# Editing an antibody against a polyketide cyclase family protein

The target is an actinomycete protein of the polyketide cyclase / dehydrase and lipid transport family, possibly a single domain of it. The site spans helices near both ends of its sequence, with neighboring strands and loops.

Target: MSTISESVNVTVPIRAAYDQWTRFETFPQFMKDVEEIRRLADGTLRWTVRIAGVTREFTARITELLPDGRVAWTSLDGPTHAGVVTFRRLDETTTRVTVQLEIDPAGFAGRTGDGPGPLGRRVKGDLQRFKRFIESRYAAGRG

Starting antibody Fv: VH: EVQLVESGGGLVQPGGSLRLSCAASGYTFSYLKINWVRQAPGKGLEWMGWIFAYNSKAIYADSVKGRFTFSLDTSKSTAYLQMNSLRAEDTAVYYCARDGLYYYLDYWGQGTLVTVSS VL: DIQMTQSPSSLSASVGDRVTITCKASQNIFSFLAWYQQKPGKAPKALIYSASRLQSGVPYRFSGSGSGTDFTLTISSLQPEDFATYYCQQYFITPYTFGQGTKVEIK

Modelled complex:
């Protein structure tokens, strides 16, 4: 089991940062290893992830949607995967986003000799992609 | 300010084709989705789908899948709705609407009327 | 598909009345619910998003509440410009769906 905690500061209001993380179907746009997330009719999420050429699917439940505060989920099947995203207002236009993941890396390291890179570095890269995405999107949508 | 302007509506015979345009201004087109919504005379609103310029992905409602195609010209900040094999039940006012920063339809065009009759 | 059912289908009210419109989803949509106002011959206009947040420029007499499956739009003191048809809409799962509308008419 690996516990990862990474943060990024984004130049968008806290509401914009929070709302983006409630749209799980958009995660593939900034999370490199996530191919697809579908919202199912019962409100659960079907994740498809691809790491080191291995595709895995699992169902997750949204455990918390606290406006402007927290977004959380946990897997119901497949590899252990749980996440909590928290938001802190730094000022009117800047938000600190912290992602905490609990992942069983054995479920994702399927190939001998080529194990995944450090999971913390992968999450940090995802957060930098998130930063670019949300800052560009926020600037584009102000009108 | 943010504006969406539909055009291209008119009278068309059953089985015909028509292309609608949605010209967007007042924001950067490539980071937000354009949704298409129609309203038959005297009826409620029906969501038809969206297209996202960021990755060119489109999602269609079942009622129009296969007959209608969304496309974009990002250099003109314009979305298109190609309608083929039109039927009388496609008679409606067609709106484009963007899903803004918070994913609801925050700005709408004025609509363009499509009438399908013989 | 998620069915959105509004009540009532129509109502008559006087200026100054408190008006309440309800919207019920056929399954949990959390707070992914918007309200729109449409006047005759005009495009819909957004009023409320995320069940309870006001669109910029919308008067404070409009408010929204609810989560899960049961949602309410309230107009605290009806004004002449509020006579319109109101639609709820879920944006949780595609296809996005609207309620059938509630027509608010002058008495």
């Amino acid at each position: 089991m690996s516990t990862i905690s990474e943060s990024v500061n984004v130049t968008v209001p806290i509401r914009a940062a929070y709302d983006q993380w409630t749209r799980f179907e958009t995660f593939p746009q900034f999370m490199k290893d996530v191919e697809e997330i579908r919202r199912l009719a019962d409100g659960t999420l079907r994740w498809t992830v691809r790491i080191a050429g291995v595709t895995r699917e699992f169902t997750a439940r949204i455990t918390e949607l606290l406006p402007d505060g927290r977004v959380a989920w946990t897997s119901l099947d497949g590899p252990t995967h749980a996440g909590v995203v928290t938001f802190r207002r730094l000022d009117e236009t800047t938000t600190r986003v912290t992602v905490q993941l609990e992942i069983d890396p054995a479920g994702f390291a399927g190939r001998t000799g080529d194990g995944p890179g450090p999971l913390g570095r992968r999450v940090k890269g995802d957060l930098q992609r998130f930063k670019r995405f949300i800052e560009s999107r926020y600037a584009a949508g102000r009108g | 300010e943010v504006q969406l302007v539909e055009s291209g509506g008119g009278l068309v015979q059953p089985g015909g084709s028509l292309r609608l345009s949605c010209a967007a201004s007042g924001y950067t087109f490539s980071y937000l989705k354009i949704n298409w919504v129609r309203q038959a005379p005297g009826k409620g609103l029906e969501w038809m789908g969206w297209i996202f310029a960021y990755n060119s992905k489109a999602i269609y409602a079942d009622s129009v899948k296969g007959r209608f195609t969304f496309s974009l010209d990002t250099s003109k900040s314009t979305a298109y709705l190609q309608m083929n094999s039109l039927r009388a039940e496609d008679t409606a006012v067609y709106y484009c609407a963007r899903d803004g920063l918070y994913y609801y339809l925050d700005y709408w065009g004025q609509g363009t009327l499509v009438t399908v009759s013989s | 598909d998620i069915q959105m059912t509004q009540s009532p289908s129509s109502l008559s009210a006087s200026v100054g009345d408190r008006v309440t419109i309800t919207c019920k989803a056929s399954q949990n949509i959390f707070s992914f619910l918007a309200w729109y106002q449409q006047k005759p011959g005009k495009a819909p206009k957004a009023l409320i998003y995320s069940a309870s947040r006001l669109q910029s420029g919308v008067p404070y007499r409009f408010s929204g509440s609810g989560s899960g499956t049961d949602f309410t739009l309230t107009i605290s003191s009806l004004q002449p410009e509020d006579f319109a048809t109101y639609y709820c809409q879920q944006y949780f799962i595609t296809p996005y769906t609207f309620g059938q509308g509630t027509k608010v008419e002058i008495k």

All structures and binding effects here are computed, not measured in experiments. Numbering is sequential along each chain. Each candidate is compared with the reference, the best design so far.

## Heavy-chain T28S/L101I

Heavy-chain T28 touches target A140 and shares a backbone hydrogen bond with it, while heavy-chain L101 lies against target R137, Y138 and G141. What do two conservative edits do?

Prediction: The candidate comes out ahead and becomes the reference. S28 still touches A140, without the hydrogen bond, and I101 keeps Y138 and G141. Heavy-chain Y31 gains target F133. Packing may improve, but neither edit can be credited alone.

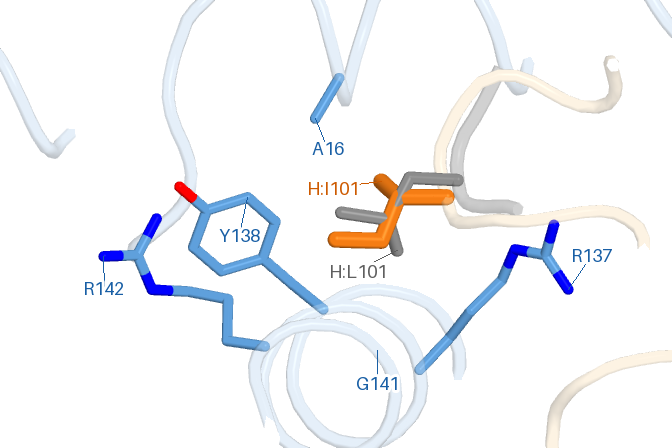
Heavy-chain L101I, old side chain gray and new orange, with target R137, Y138 and G141 in blue. The close-ups each come from a single predicted structure, whose polar contacts are dashed; some don't hold up in repeat predictions, and the text doesn't count them.

## Heavy-chain R98M / light-chain F92W

Heavy-chain R98 hydrogen-bonds to the backbone of target G141, and light-chain F92 grazes target R23 and I62. How do methionine and tryptophan fare?

Prediction: The pair is expected to destabilize the complex. W92 reaches target R39, I62 and L65, but M98 has no lasting contact. The antibody shifts, losing contacts with target S136 and A140, which may outweigh the added packing.

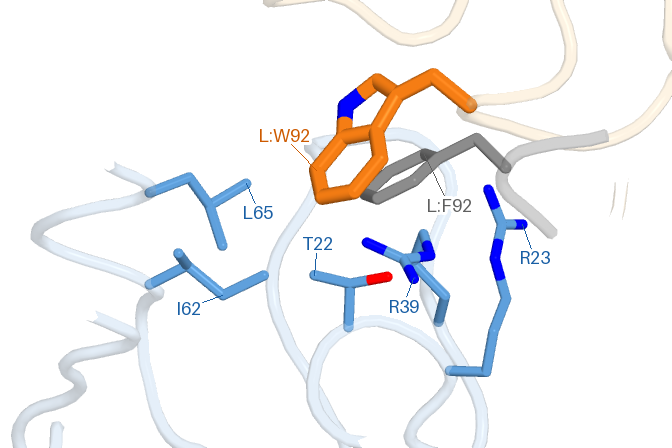
Light-chain F92W with target R39, I62 and L65.

## Heavy-chain D99S

Heavy-chain D99 only brushes target R137. What happens with serine here?

Prediction: The candidate falls far behind, with no reliable binding arrangement. So faint a contact does not explain this; aspartate may help shape CDR-H3.

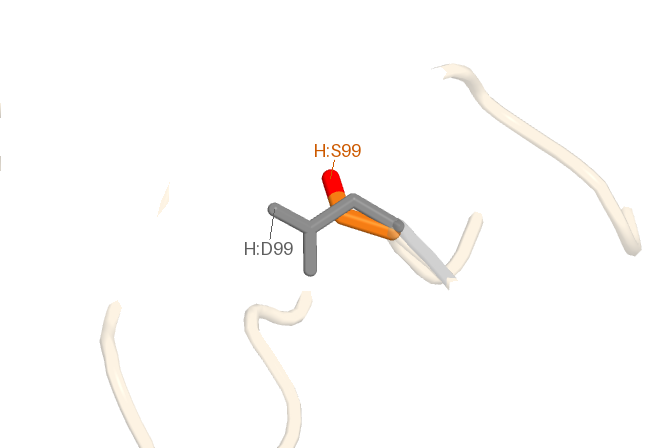
Heavy-chain D99S, overlaid on the earlier design's pose.

## Heavy-chain F52R

Heavy-chain F52 lightly touches target Q29 and F133. How does arginine compare?

Prediction: It comes out ahead and is carried forward. R52 merely grazes Q29, heavy-chain Y31 and Y54 lose F133, and light-chain Y49 gains packing against target R15. These contacts offer no clear explanation, though a polar residue may suit this peripheral position.

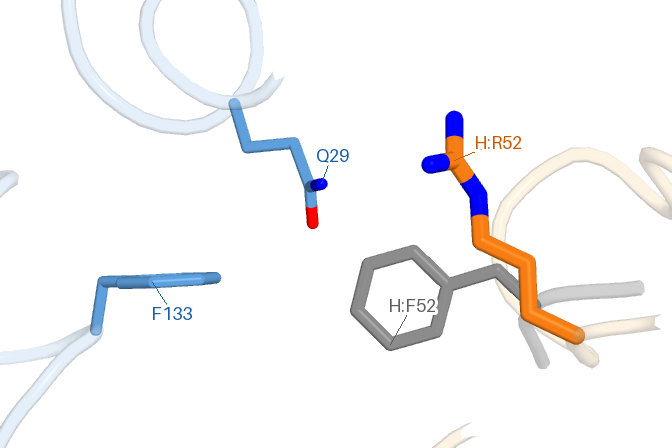
Heavy-chain F52R with target Q29 and F133.

## Light-chain Y49R

Light-chain Y49, in the framework, rests against target R15 and hydrogen-bonds to it. What does arginine do here?

Prediction: The edit is expected to destabilize the complex greatly, and no dependable pose emerges. Placing a positive charge beside R15 probably causes repulsion.

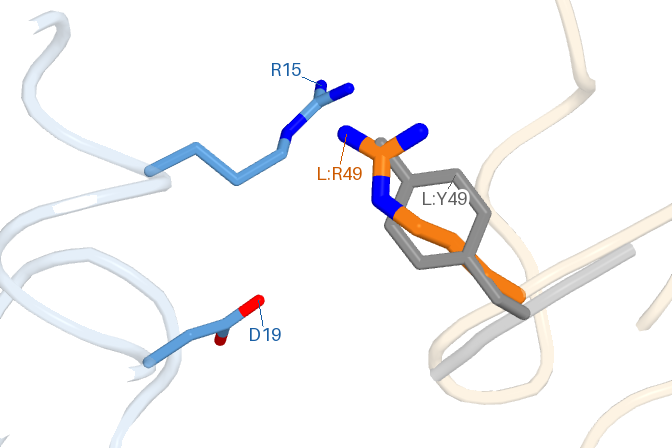
Light-chain Y49R, overlaid on the earlier design's pose, with target R15 and D19.

## Heavy-chain Y102H

Heavy-chain Y102 lies against target R15, A16 and D19. How does a smaller ring fare?

Prediction: It finishes about level, so the reference keeps tyrosine. H102 holds all three contacts and adds a hydrogen bond to D19, suggesting that either flat ring can cover this patch of helix.

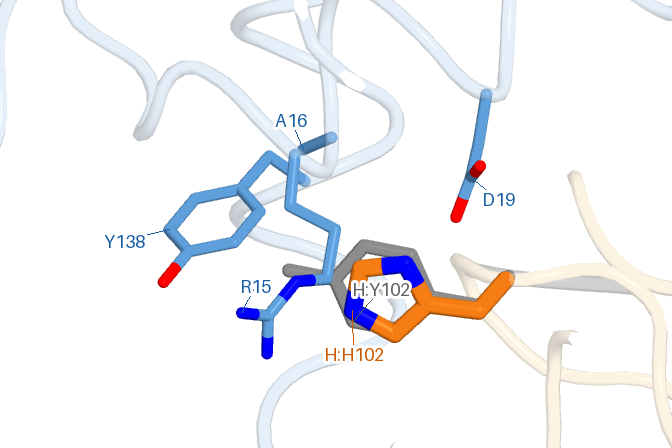
Heavy-chain Y102H with target R15, A16 and D19.

## Light-chain F32S

Light-chain F32 sits against target T22 and L65. What follows from changing it to serine?

Prediction: The candidate comes out behind. S32 only skims target R23, and heavy-chain Y31 loses its backbone hydrogen bond to target R137. Serine is probably too small and polar to replace the ring's packing.

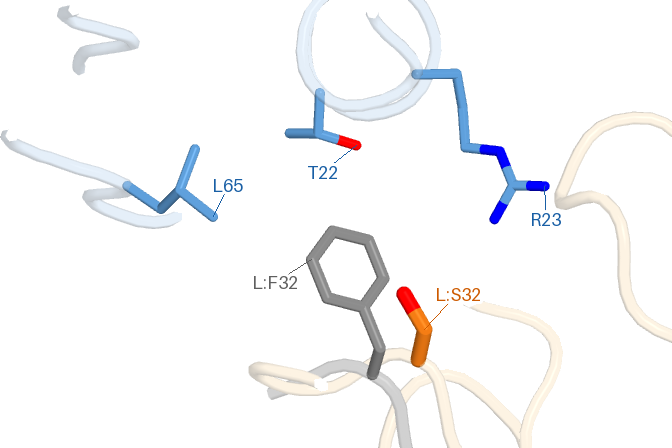
Light-chain F32S with target T22, R23 and L65.

## Heavy-chain I101W

In the reference, heavy-chain I101 contacts target Y138 and G141, and its backbone hydrogen-bonds to target R137. What does tryptophan do?

Prediction: It lands far behind, and the antibody cannot be placed with confidence. A space that accepts leucine or isoleucine is probably too tight for the double ring.

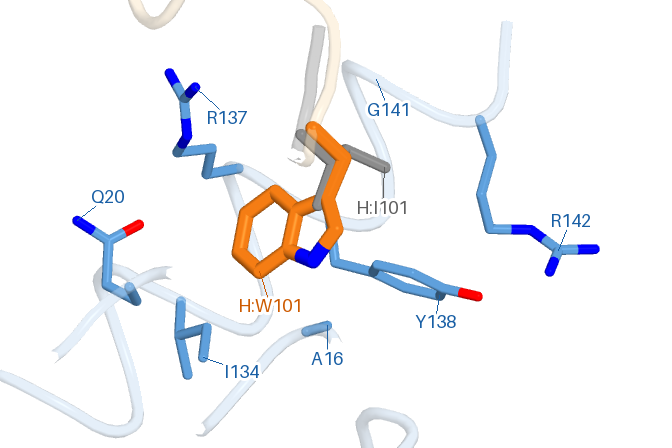
Heavy-chain I101W with target R137, Y138 and G141.

## Light-chain Y91D

Light-chain Y91 hydrogen-bonds through its backbone to target R23. How does aspartate compare?

Prediction: The edit is expected to stabilize the complex and joins the reference. D91 keeps the backbone bond and adds a salt bridge to R23. That arginine also gains contact with light-chain F32 but loses its hydrogen bond to light-chain Y96. Charge pairing is the likely benefit.

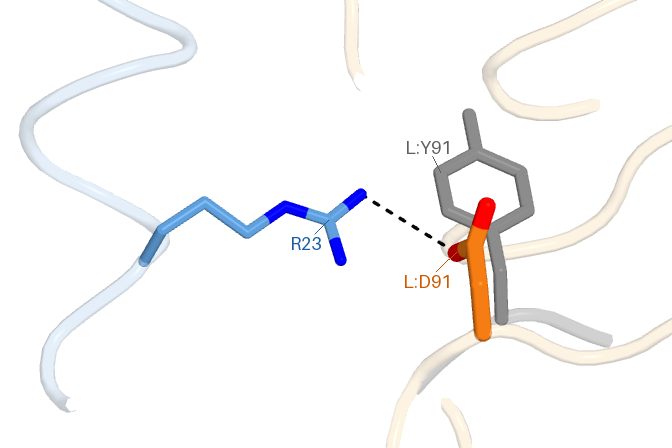
Light-chain Y91D with target R23.

## Heavy-chain Y103K

Heavy-chain Y103 nestles among target Q20, R23 and R137, hydrogen-bonding to Q20 and R137. What happens with lysine?

Prediction: The candidate trails by a wide margin. The pose changes, K103 meets target G143 instead, and heavy-chain S28 loses target A140. A positive side chain probably cannot replace a hydrogen-bonding ring between two arginines.

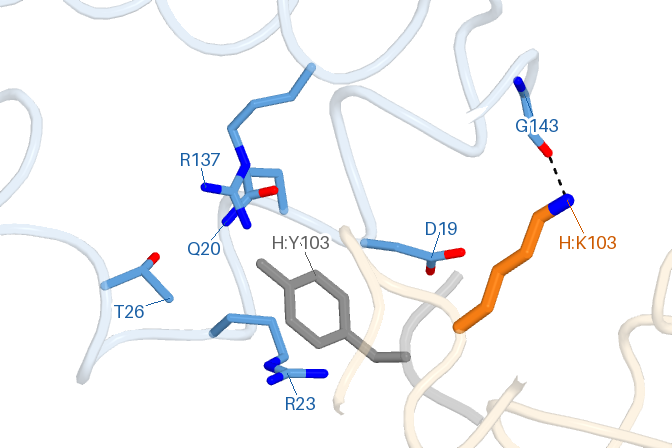
Heavy-chain Y103K with target Q20, R23, R137 and G143.

## Light-chain F32W

Light-chain F32 now touches target T22, R23 and L65. How does a larger ring fare?

Prediction: It comes out behind. W32 touches the same three residues, so the contacts leave the result unexplained. Phenylalanine may simply fit the space more closely.

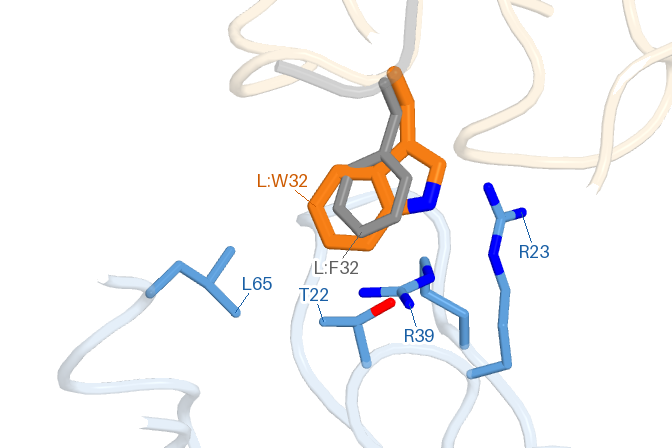
Light-chain F32W with target T22, R23 and L65.

## Heavy-chain Y102L

Heavy-chain Y102 now rests on target R15 and A16. What does leucine do in its place?

Prediction: Leucine is expected to destabilize the complex, although it keeps both contacts and adds target D19. Since histidine is tolerated, a flat ring may matter more than hydrophobicity.

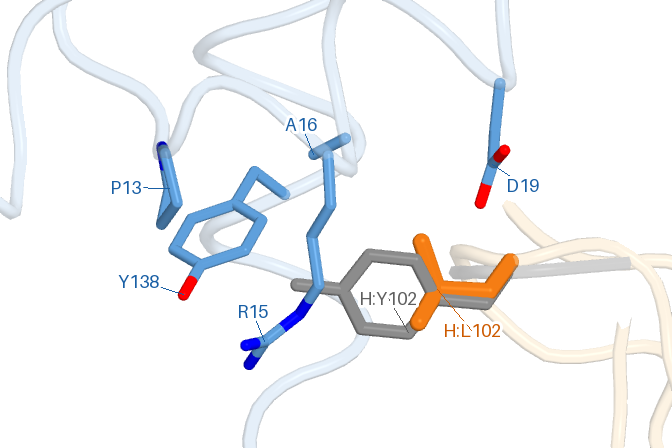
Heavy-chain Y102L with target R15, A16 and D19.

## Heavy-chain Y27F/Y102R

Heavy-chain Y27 skims target A140 and G143, while heavy-chain Y102 covers target R15 and A16. How do phenylalanine and arginine fare together?

Prediction: The pair falls behind. F27 grazes A140, which heavy-chain S28 and Y31 no longer contact. R102 forms a salt bridge with target D19 but gives up the ring's packing. That may be a poor trade, though this candidate alone cannot separate the edits.

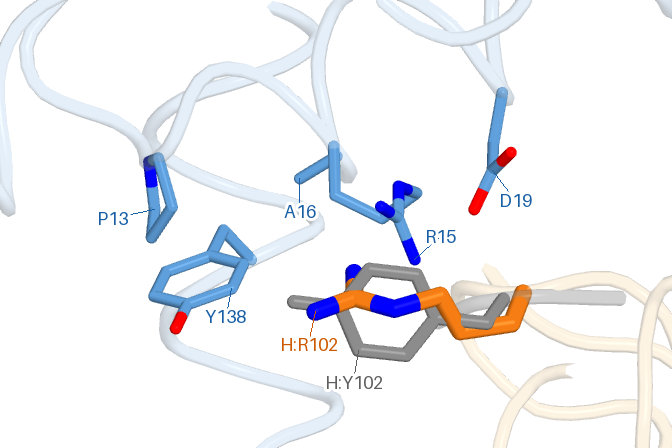
Heavy-chain Y102R with target R15, A16 and D19.

## Light-chain I93H

Light-chain I93 leans on target R39 and A41. How does histidine compare?

Prediction: The candidate comes out behind. H93 keeps R39 and exchanges A41 for target L40. A branched, nonpolar side chain may suit this surface better than a polar ring.

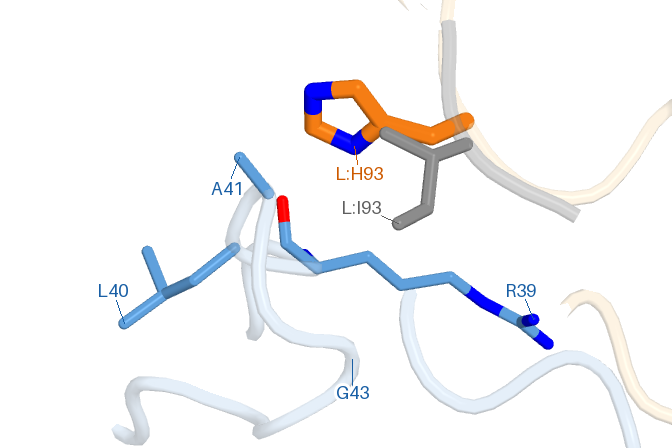
Light-chain I93H with target R39, L40 and A41.

## Heavy-chain Y102D

Heavy-chain Y102 still lies on target R15 and A16. What does an acidic residue do here?

Prediction: It drops far behind, with no trustworthy pose. Aspartate removes the ring and probably brings negative charge too near target D19.

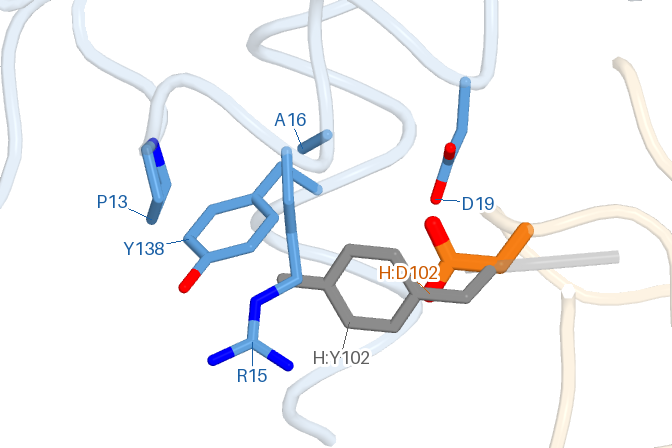
Heavy-chain Y102D with target R15, A16 and D19.

## Light-chain F30P

Light-chain F30 contacts target I62 and L65. What happens with proline?

Prediction: The candidate roughly ties, and the reference stands. P30 retains only L65, suggesting that the I62 contact is dispensable or that a stiffer loop compensates.

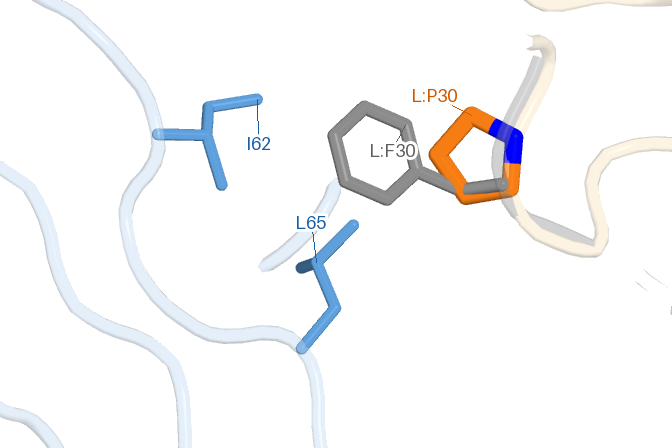
Light-chain F30P with target I62 and L65.

## Heavy-chain Y27F

Heavy-chain Y27 has only glancing contact with target A140 and G143. What does removing its hydroxyl do alone?

Prediction: The outcome is essentially unchanged, and tyrosine stays. F27 brushes A140, while heavy-chain Y31 loses that contact. The hydroxyl seems unimportant, which points to Y102R as the likely liability in the earlier pair.

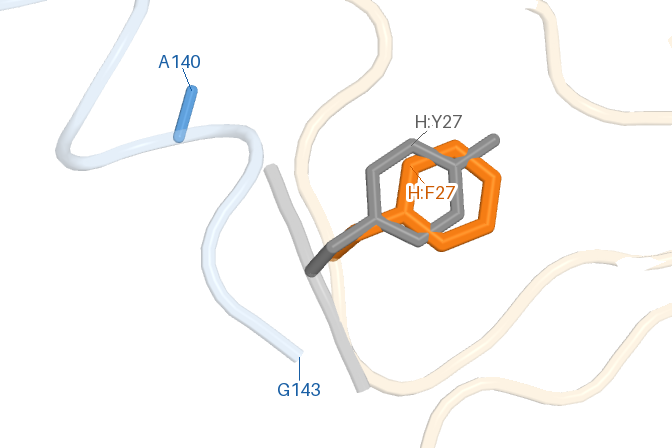
Heavy-chain Y27F with target A140 and G143.

## Heavy-chain T28S/F52R/L101I with light-chain Y91D

The best design carries these four edits and comes out far ahead of the start in the prediction, with a confidently modelled interface.

Final design: VH: EVQLVESGGGLVQPGGSLRLSCAASGYSFSYLKINWVRQAPGKGLEWMGWIRAYNSKAIYADSVKGRFTFSLDTSKSTAYLQMNSLRAEDTAVYYCARDGIYYYLDYWGQGTLVTVSS VL: DIQMTQSPSSLSASVGDRVTITCKASQNIFSFLAWYQQKPGKAPKALIYSASRLQSGVPYRFSGSGSGTDFTLTISSLQPEDFATYYCQQDFITPYTFGQGTKVEIK

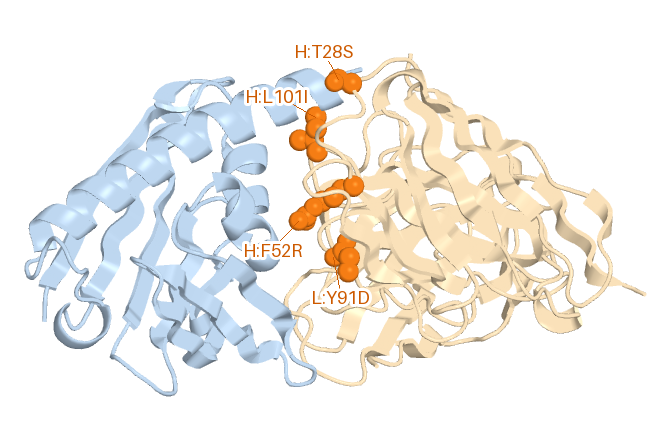
The final complex, target pale blue and antibody pale orange, with the edited side chains as orange spheres.

## What this target wants

The predictions favor a heavy-chain CDR-H3 fitted closely to the target's helices: a medium aliphatic residue at 101 against target Y138 and G141, tyrosine or histidine at 102 over target R15 and A16, and tyrosine at 103 among target Q20, R23 and R137. They also favor heavy-chain D99 and R52, despite little direct contact.

On the light chain, they favor aspartate at 91 to pair with target R23, phenylalanine at 32 against target T22 and L65, isoleucine at 93 beside target R39, and keeping tyrosine at 49. Heavy-chain 27 and light-chain 30 appear more forgiving.

The predictions argue against positive charge at light-chain 49 or heavy-chain 103, negative charge at heavy-chain 102, and tryptophan at heavy-chain 101 or light-chain 32. A new salt bridge seems most useful when it preserves the packing already there.